Biochemist: The target is arginyl-tRNA synthetase from Altibacter, possibly just one domain of it: MILNVSYNNKAITKQIDEELGKPFTLKERIKQQGIGSPRLVITDCSLHLHNLLILDSNRNVCNIELRPKGIIVGFRSLLESYALVIPFYKLVLYKGKAEEYSVYRDDYYVKVLARSKDTAIHAFMLKVLNAKAKALPTRLEDP

The starting binder is a nanobody, numbered sequentially along its chain: EVQLVESGGGLVQAGGSLRLSCVASGIIDDDDQMAWYRQPPGNERDWVATIWSDGIYYADSVKGRFTVSRDNAKNTLYLQMNSLEPEDTATYYCWDVNNNIWGQGTLVTVSS

Structure prediction before any mutation:
């Protein structure tokens, strides 16, 4: 689901916080050595994102932010900021033969350039995997 | 639904080797995102390796010592562990990342 986050709307903020948890505190962000990705070049995306991005011919970039229970794919179009909200239980992360990562929530997706030399991007994607592994339950009795 | 079962753990002396298996009840192919994690006693799960379609990525602590392979005919993922150290002592889990399915784990104990 894509939300317009340009205007600090309390209802939108509450919706994101309920689905993904509140933003990490400054202490938590330092402990994780940051919670945001480098700037990501969009190589492909689903129709919903495409329709927004095509309006701004100079904007084929996004970033990804970690939350306790998921991720936010952030991008801009025509001076407005948008968020694709993805809880970990809906997150599909894929790395295939192409030099890109694919990030899905149901029919929403974005694909981002990730060359072998882009070590910061690969490190961030591992951070996403580790966060998912930690956030989702494995068994009823597992600590 | 898919289930994962790890096996091959046991007691081994430092410097020794073990091969772990993760058998899936469903088909695993090159497009499946699999991972190995381990949980040392009294600690949280630590990342060991991630298997992407383009290759296999390892934690620095195991690089050069651990090797992942798969046998698609048997729906099995392997973790070959060489030059084992006492800090490798943990319960080892395989994880089907996108379906969020974990195995029950297999214990590896490395004595000094």
């Amino acid at each position: 689901m894509i939300l317009n986050v340009s205007y600090n709307n309390k209802a939108i903020t509450k919706q994101i916080d309920e689905e993904l948890g509140k933003p990490f505190t400054l202490k938590e962000r330092i402990k994780q050595q940051g919670i945001g990705s480098p700037r990501l070049v969009i190589t492909d995306c689903s129709l919903h994102l495409h329709n927004l991005l095509i309006l701004d011919s100079n904007r084929n970039v996004c970033n990804i932010e970690l939350r306790p229970k998921g991720i936010i794919v952030g991008f801009r179009s025509l001076l407005e900021s948008y968020a694709l909200v993805i809880p970990f239980y809906k997150l599909v992360l894929y790395k295939g033969k192409a030099e890109e990562y694919s990030v899905y929530r149901d029919d929403y997706y974005v694909k981002v350039l990730a060359r072998s030399k882009d070590t910061a991007i690969h490190a961030f994607m591992l951070k996403v995997l580790n966060a998912k592994a930690k956030a989702l339950p494995t068994r009823l009795e597992d600590p | 639904e898919v289930q994962l079962v790890e096996s091959g753990g046991g007691l081994v002396q430092a410097g020794g080797s073990l091969r772990l298996s993760c058998v899936a009840s469903g088909i695993i192919d090159d497009d499946d995102q699999m991972a190995w994690y381990r949980q040392p006693p009294g600690n949280e799960r630590d990342w060991v390796a991630t298997i992407w379609s383009d290759g296999i990525y390892y934690a620095d602590s195991v690089k050069g010592r651990f090797t992942v392979s798969r046998d698609n005919a048997k729906n099995t993922l392997y973790l070959q562990m060489n030059s084992l150290e006492p800090e490798d002592t943990a319960t080892y889990y395989c994880w089907d990342v996108n379906n969020n399915i974990w195995g029950q784990g297999t214990l590896v104990t490395v004595s000094s």

Structural biologist: Nothing here comes from an assay; all structures and effects on binding are computed predictions.

Biochemist: The binder's W52, in CDR2, lies against the target's L93, K95, Y101 and L129. N98, in CDR3, touches target V92 and hydrogen-bonds to the L93 backbone. Could W52M with N98A weaken the interaction?

Structural biologist: Yes, it likely weakens it greatly. No reliable bound arrangement emerges. The variant removes both a broad ring and a hydrogen-bonding amide, so I can't apportion the loss.

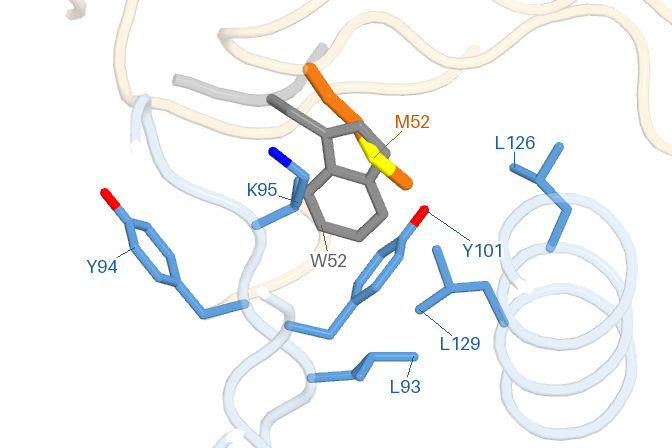
W52M near target L93, K95, Y101 and L129, with the old side chain gray, the new one orange and target residues blue. Each close-up shows one of several predicted models, with close polar atoms joined by dashes; the description keeps to bonds found in a majority of the models.

Biochemist: Back on the starting design, say we pair W52F with S53G. The binder's S53 touches target G96 and shares a backbone-to-backbone hydrogen bond with K95. Gain, loss or no real change?

Structural biologist: No real change is predicted, so we keep the starting design. F52 covers the same target residues plus Y94, and G53 keeps the backbone bond, which needs no side chain. Nearby, contacts with target L126 appear, while the salt bridge from binder E44 to target K134 goes.

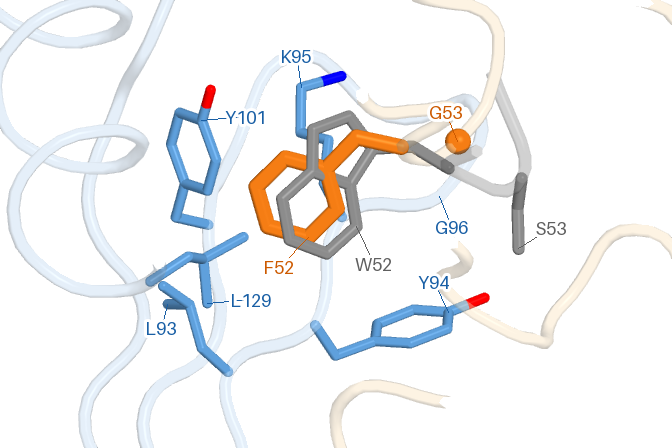
W52F and S53G beside target L93, Y94, K95 and Y101.

Biochemist: The binder's D31, in CDR1, only grazes target Y94. What would you expect D31S to do to binding?

Structural biologist: Probably nothing, and it isn't kept. Serine also just brushes Y94, which suggests that the charge contributes little here.

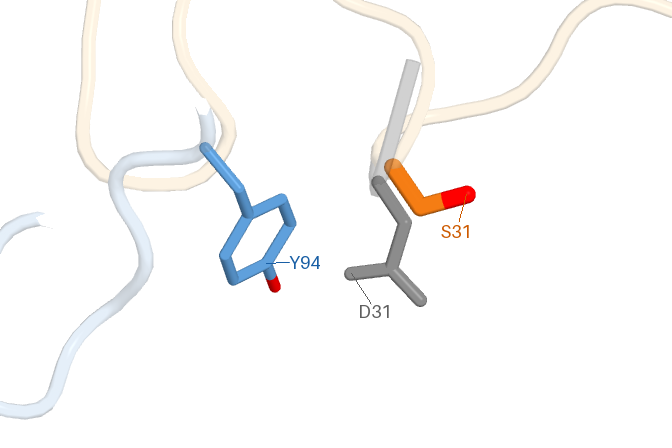
D31S near target Y94.

Biochemist: Could D31A with N98L, replacing that peripheral aspartate and the asparagine bonded to target L93, weaken the interaction?

Structural biologist: Yes, it likely does. A31 still skims Y94. L98 rests on Y94 but lacks the L93 bond, and binder V97 loses its backbone bond to target K132. Binder Q33 gains bonds to the target backbone, apparently without compensating. I suspect N98L, though this pair doesn't isolate it.

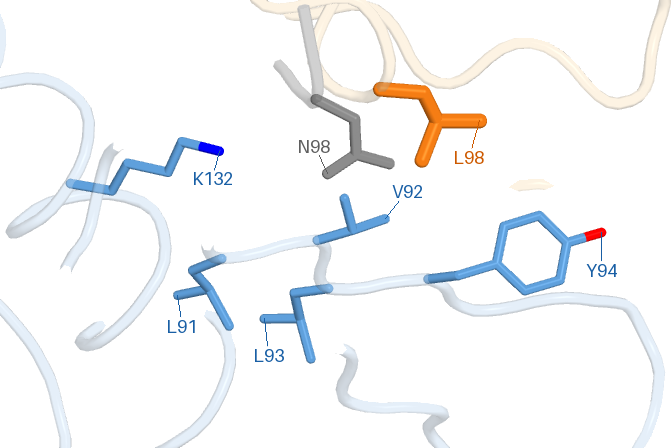
N98L near target V92, L93, Y94 and K132.

Biochemist: The binder's D54, in CDR2, touches target K95 and forms a salt bridge with it. Say we introduce D54L, along with D31Y at the edge by Y94. Gain, loss or neither?

Structural biologist: A large predicted loss, with no convincing complex. Leucine cannot pair with lysine's charge, and tyrosine adds considerable bulk. Either could be responsible.

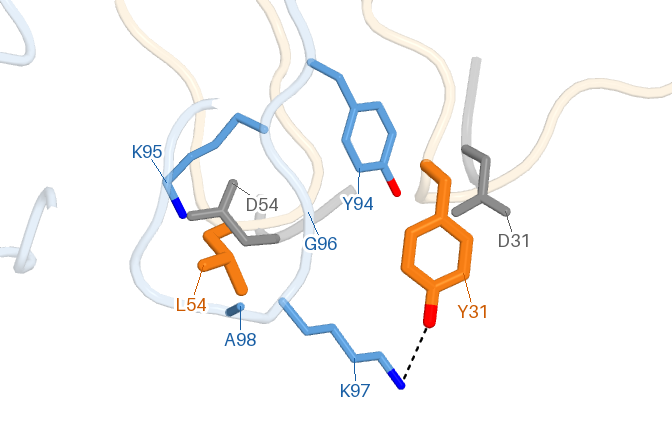
D54L and D31Y near target Y94, K95 and K97.

Biochemist: What do you expect from S53R with D54V, at the two binder positions holding target K95?

Structural biologist: Probably much weaker binding; the nanobody can't be placed with confidence. The pair removes a negative charge and adds a positive one near the target's K95 and K97, so repulsion is plausible.

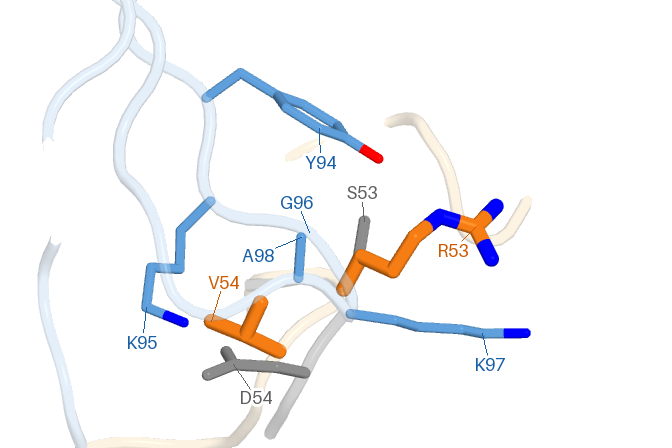
D54V and S53R near target K95, G96 and K97, with the variant superimposed on the earlier design's pose.

Biochemist: The binder's N100, in CDR3, touches target L136. Could N100L, together with N98L beside target V92 and L93, weaken the interaction?

Structural biologist: Yes, a severe weakening is predicted, leaving no dependable pose. Leucines might seem to suit these hydrophobic neighbors, but their side chains can't hydrogen-bond to the target's backbone. The separate effect of N100L is unknown.

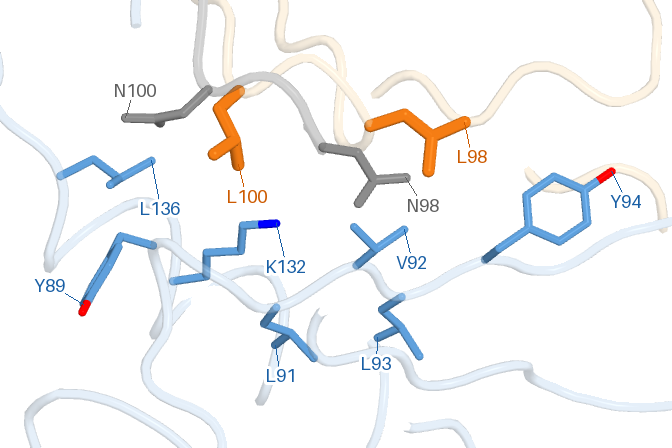
N98L and N100L near target V92, L93 and L136.

Biochemist: Say we make N98V alone, replacing the amide that meets target V92 and L93. Gain, loss or no change?

Structural biologist: A predicted loss. Valine makes only glancing contact with V92 and Y94, and the L93 bond is gone. That points to the asparagine itself as important.

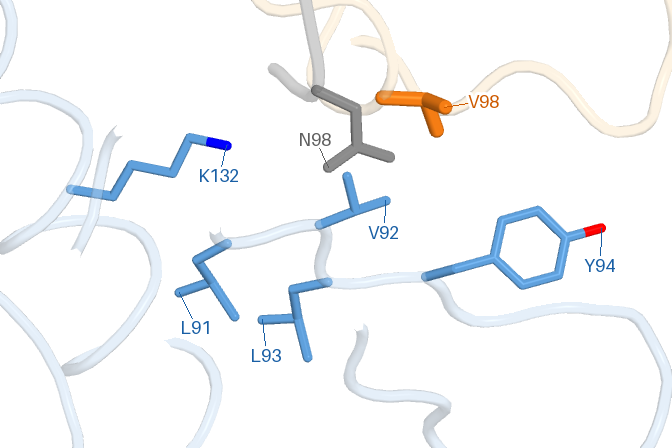
N98V near target V92, L93 and Y94.

Biochemist: N98D keeps the shape of that L93-bonded asparagine. What should it do to binding?

Structural biologist: Probably weaken it. D98 scarcely reaches target V92, L93 and K132, and new hydrogen bonds from binder Q33 and S53 don't make up for it. Asparagine can donate a hydrogen bond to a backbone carbonyl and charged aspartate cannot, which may be the difference.

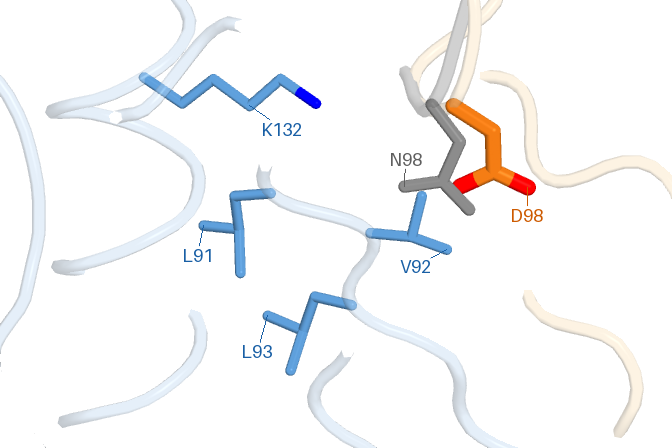
N98D near target V92, L93 and K132.

Biochemist: The binder's Q33, in CDR1, sits against target Y94. Could Q33I weaken the interaction?

Structural biologist: Unlikely; it should strengthen it, and this becomes the best design so far. I33 settles against L93, where a hydrophobic side chain plausibly suits the leucine better than glutamine does. Binder Y57 also gains a hydrogen bond to target K95, although V97 loses contact with target L129.

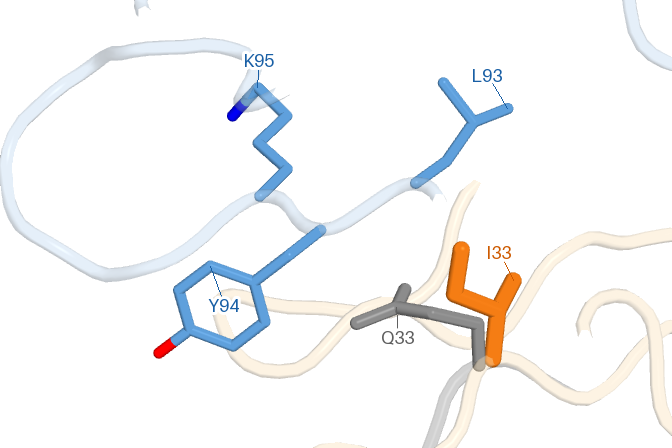
Q33I beside target L93, Y94 and K95.

Biochemist: With I33 carried forward, binder N98 still touches target V92 and bonds to L93. Say we add N98D now. Gain, loss or neither?

Structural biologist: A large predicted loss, with no credible binding mode. The hydrogen-bond donor is missing again, and I33 can't supply the backbone bonds that Q33 offered in the earlier N98D variant. That might explain the steeper fall.

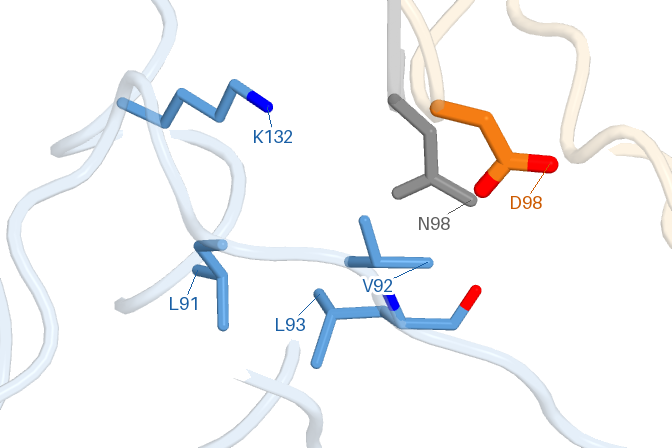
N98D near target V92, L93 and K132, with the variant overlaid on the earlier design's pose.

Biochemist: And what would N98G do, removing that side chain from V92 and L93 altogether?

Structural biologist: Probably weaken binding greatly; the placement is again uncertain. Glycine offers neither the packing nor the amide, and it may loosen CDR3.

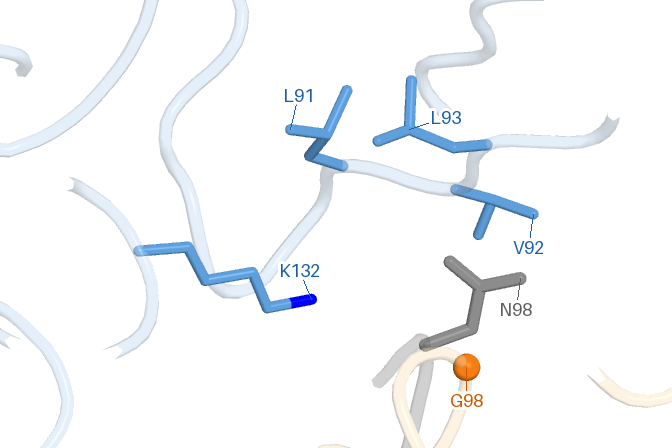
N98G near target V92 and L93, with the variant overlaid on the earlier design's pose.

Biochemist: In the best design so far, binder S53 touches target Y94 and keeps its backbone bond with K95. Could S53G alone weaken the interaction?

Structural biologist: Yes, it likely does. The backbone bond survives, but position 53 loses Y94, and binder W52 leaves L93 and Y94 while gaining M125 on the target's helix. Serine may help seat the loop here. The earlier, neutral variant with S53G also had F52 and Q33, so context seems to matter.

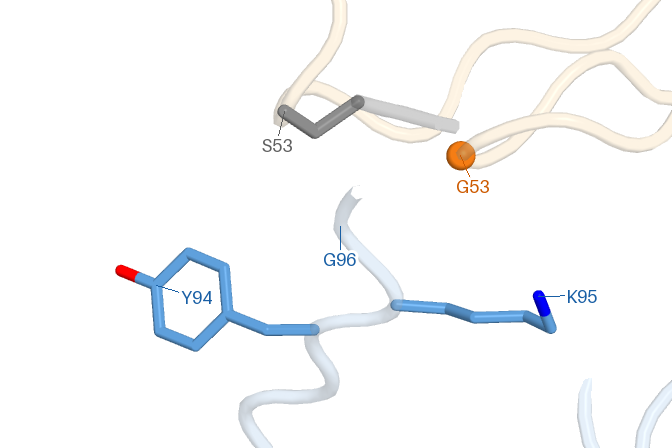
S53G beside target Y94, K95 and G96.

Biochemist: Binder D54 now lies along target K95, G96 and K97, salt-bridged to K95. Say we combine D54N with S53K, at the serine touching Y94. Gain, loss or no change?

Structural biologist: A large predicted loss, without a trustworthy pose. As with S53R and D54V, the loop becomes more positive next to two target lysines. Charge is a reasonable suspect, though crowding at 53 could contribute.

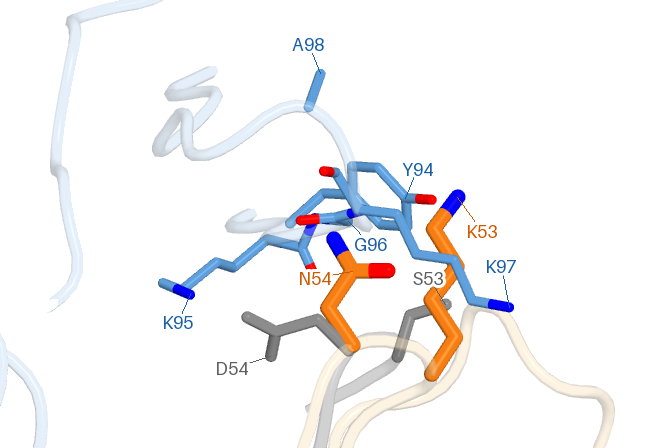
D54N and S53K near target Y94, K95 and K97, with the variant superimposed on the earlier design's pose.

Biochemist: Binder W52 now covers target L93, Y94, K95, Y101 and L129, while G55, also in CDR2, has no consistent contact. What do you expect from W52M with G55Y?

Structural biologist: Probably stronger binding, making this the best design so far. The nanobody shifts: M52 meets K95, Y101 and L126, Y55 lies against K95, and I33 gains L129, while S53 gives up its backbone bond. Flexible methionine may permit the move as tyrosine covers the lysine's hydrocarbon stretch, but neither can be credited alone.

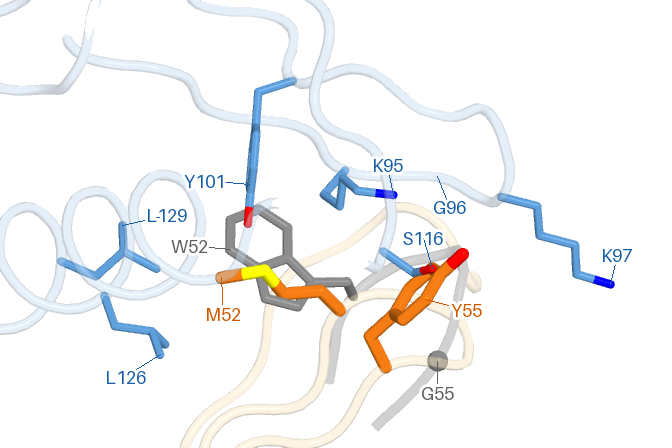
W52M and G55Y near target K95, Y101 and L126.

Biochemist: In that design's CDR3, W95 rests on target L129, K132 and A133, and the V97 backbone hydrogen-bonds to K132. Could W95Y with V97E weaken the interaction?

Structural biologist: Yes, it likely weakens it greatly. E97 keeps the backbone bond, touches L129 and adds a salt bridge to K132, but Y95 retains only A133. Binder N98 also loses target V92, and N100 loses a bond to the target's P137 backbone. The salt bridge may be poor compensation for tryptophan's broad coverage, though the two substitutions aren't separated.

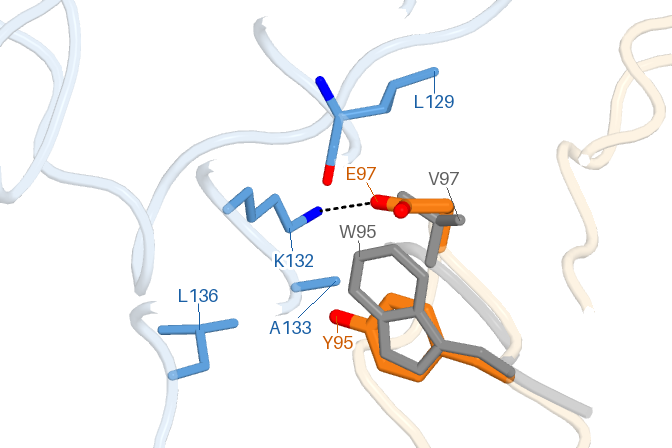
W95Y and V97E near target L129, K132 and A133.

Biochemist: Which design comes out best overall?

Structural biologist: The one carrying Q33I, W52M and G55Y. It is predicted to bind far better than the start, with a confidently modelled interface: EVQLVESGGGLVQAGGSLRLSCVASGIIDDDDIMAWYRQPPGNERDWVATIMSDYIYYADSVKGRFTVSRDNAKNTLYLQMNSLEPEDTATYYCWDVNNNIWGQGTLVTVSS

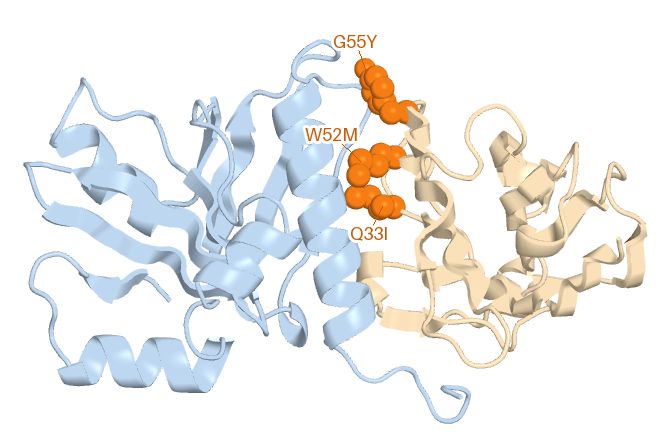
The final complex, with the target pale blue, the binder pale orange and side chains that differ from the start as orange spheres.

Biochemist: So what does this target want from a binder?

Structural biologist: The predictions favor hydrophobic cover for its strand and helix, combined with precise polar contacts. That means isoleucine at binder position 33 against target L93 and L129, and methionine at 52 paired with tyrosine at 55 around target K95. Asparagine at 98, bonded to the target's L93 backbone, has the clearest support, since every variant replacing it fares worse.

They also favor keeping S53, D54, W95 and N100, though the last three change only in pairs. In the final model, D54 pairs with target K97, W95 spans the helix, and N100 meets L136 and P137. The binder's Y37, R45, W47, T50, Y57 and W102 add contacts, but their alternatives are unexplored, while position 31 tolerates serine. The changes to avoid are losing the amide at 98, making 53 and 54 more positive, and trading W95's coverage for a nearby salt bridge.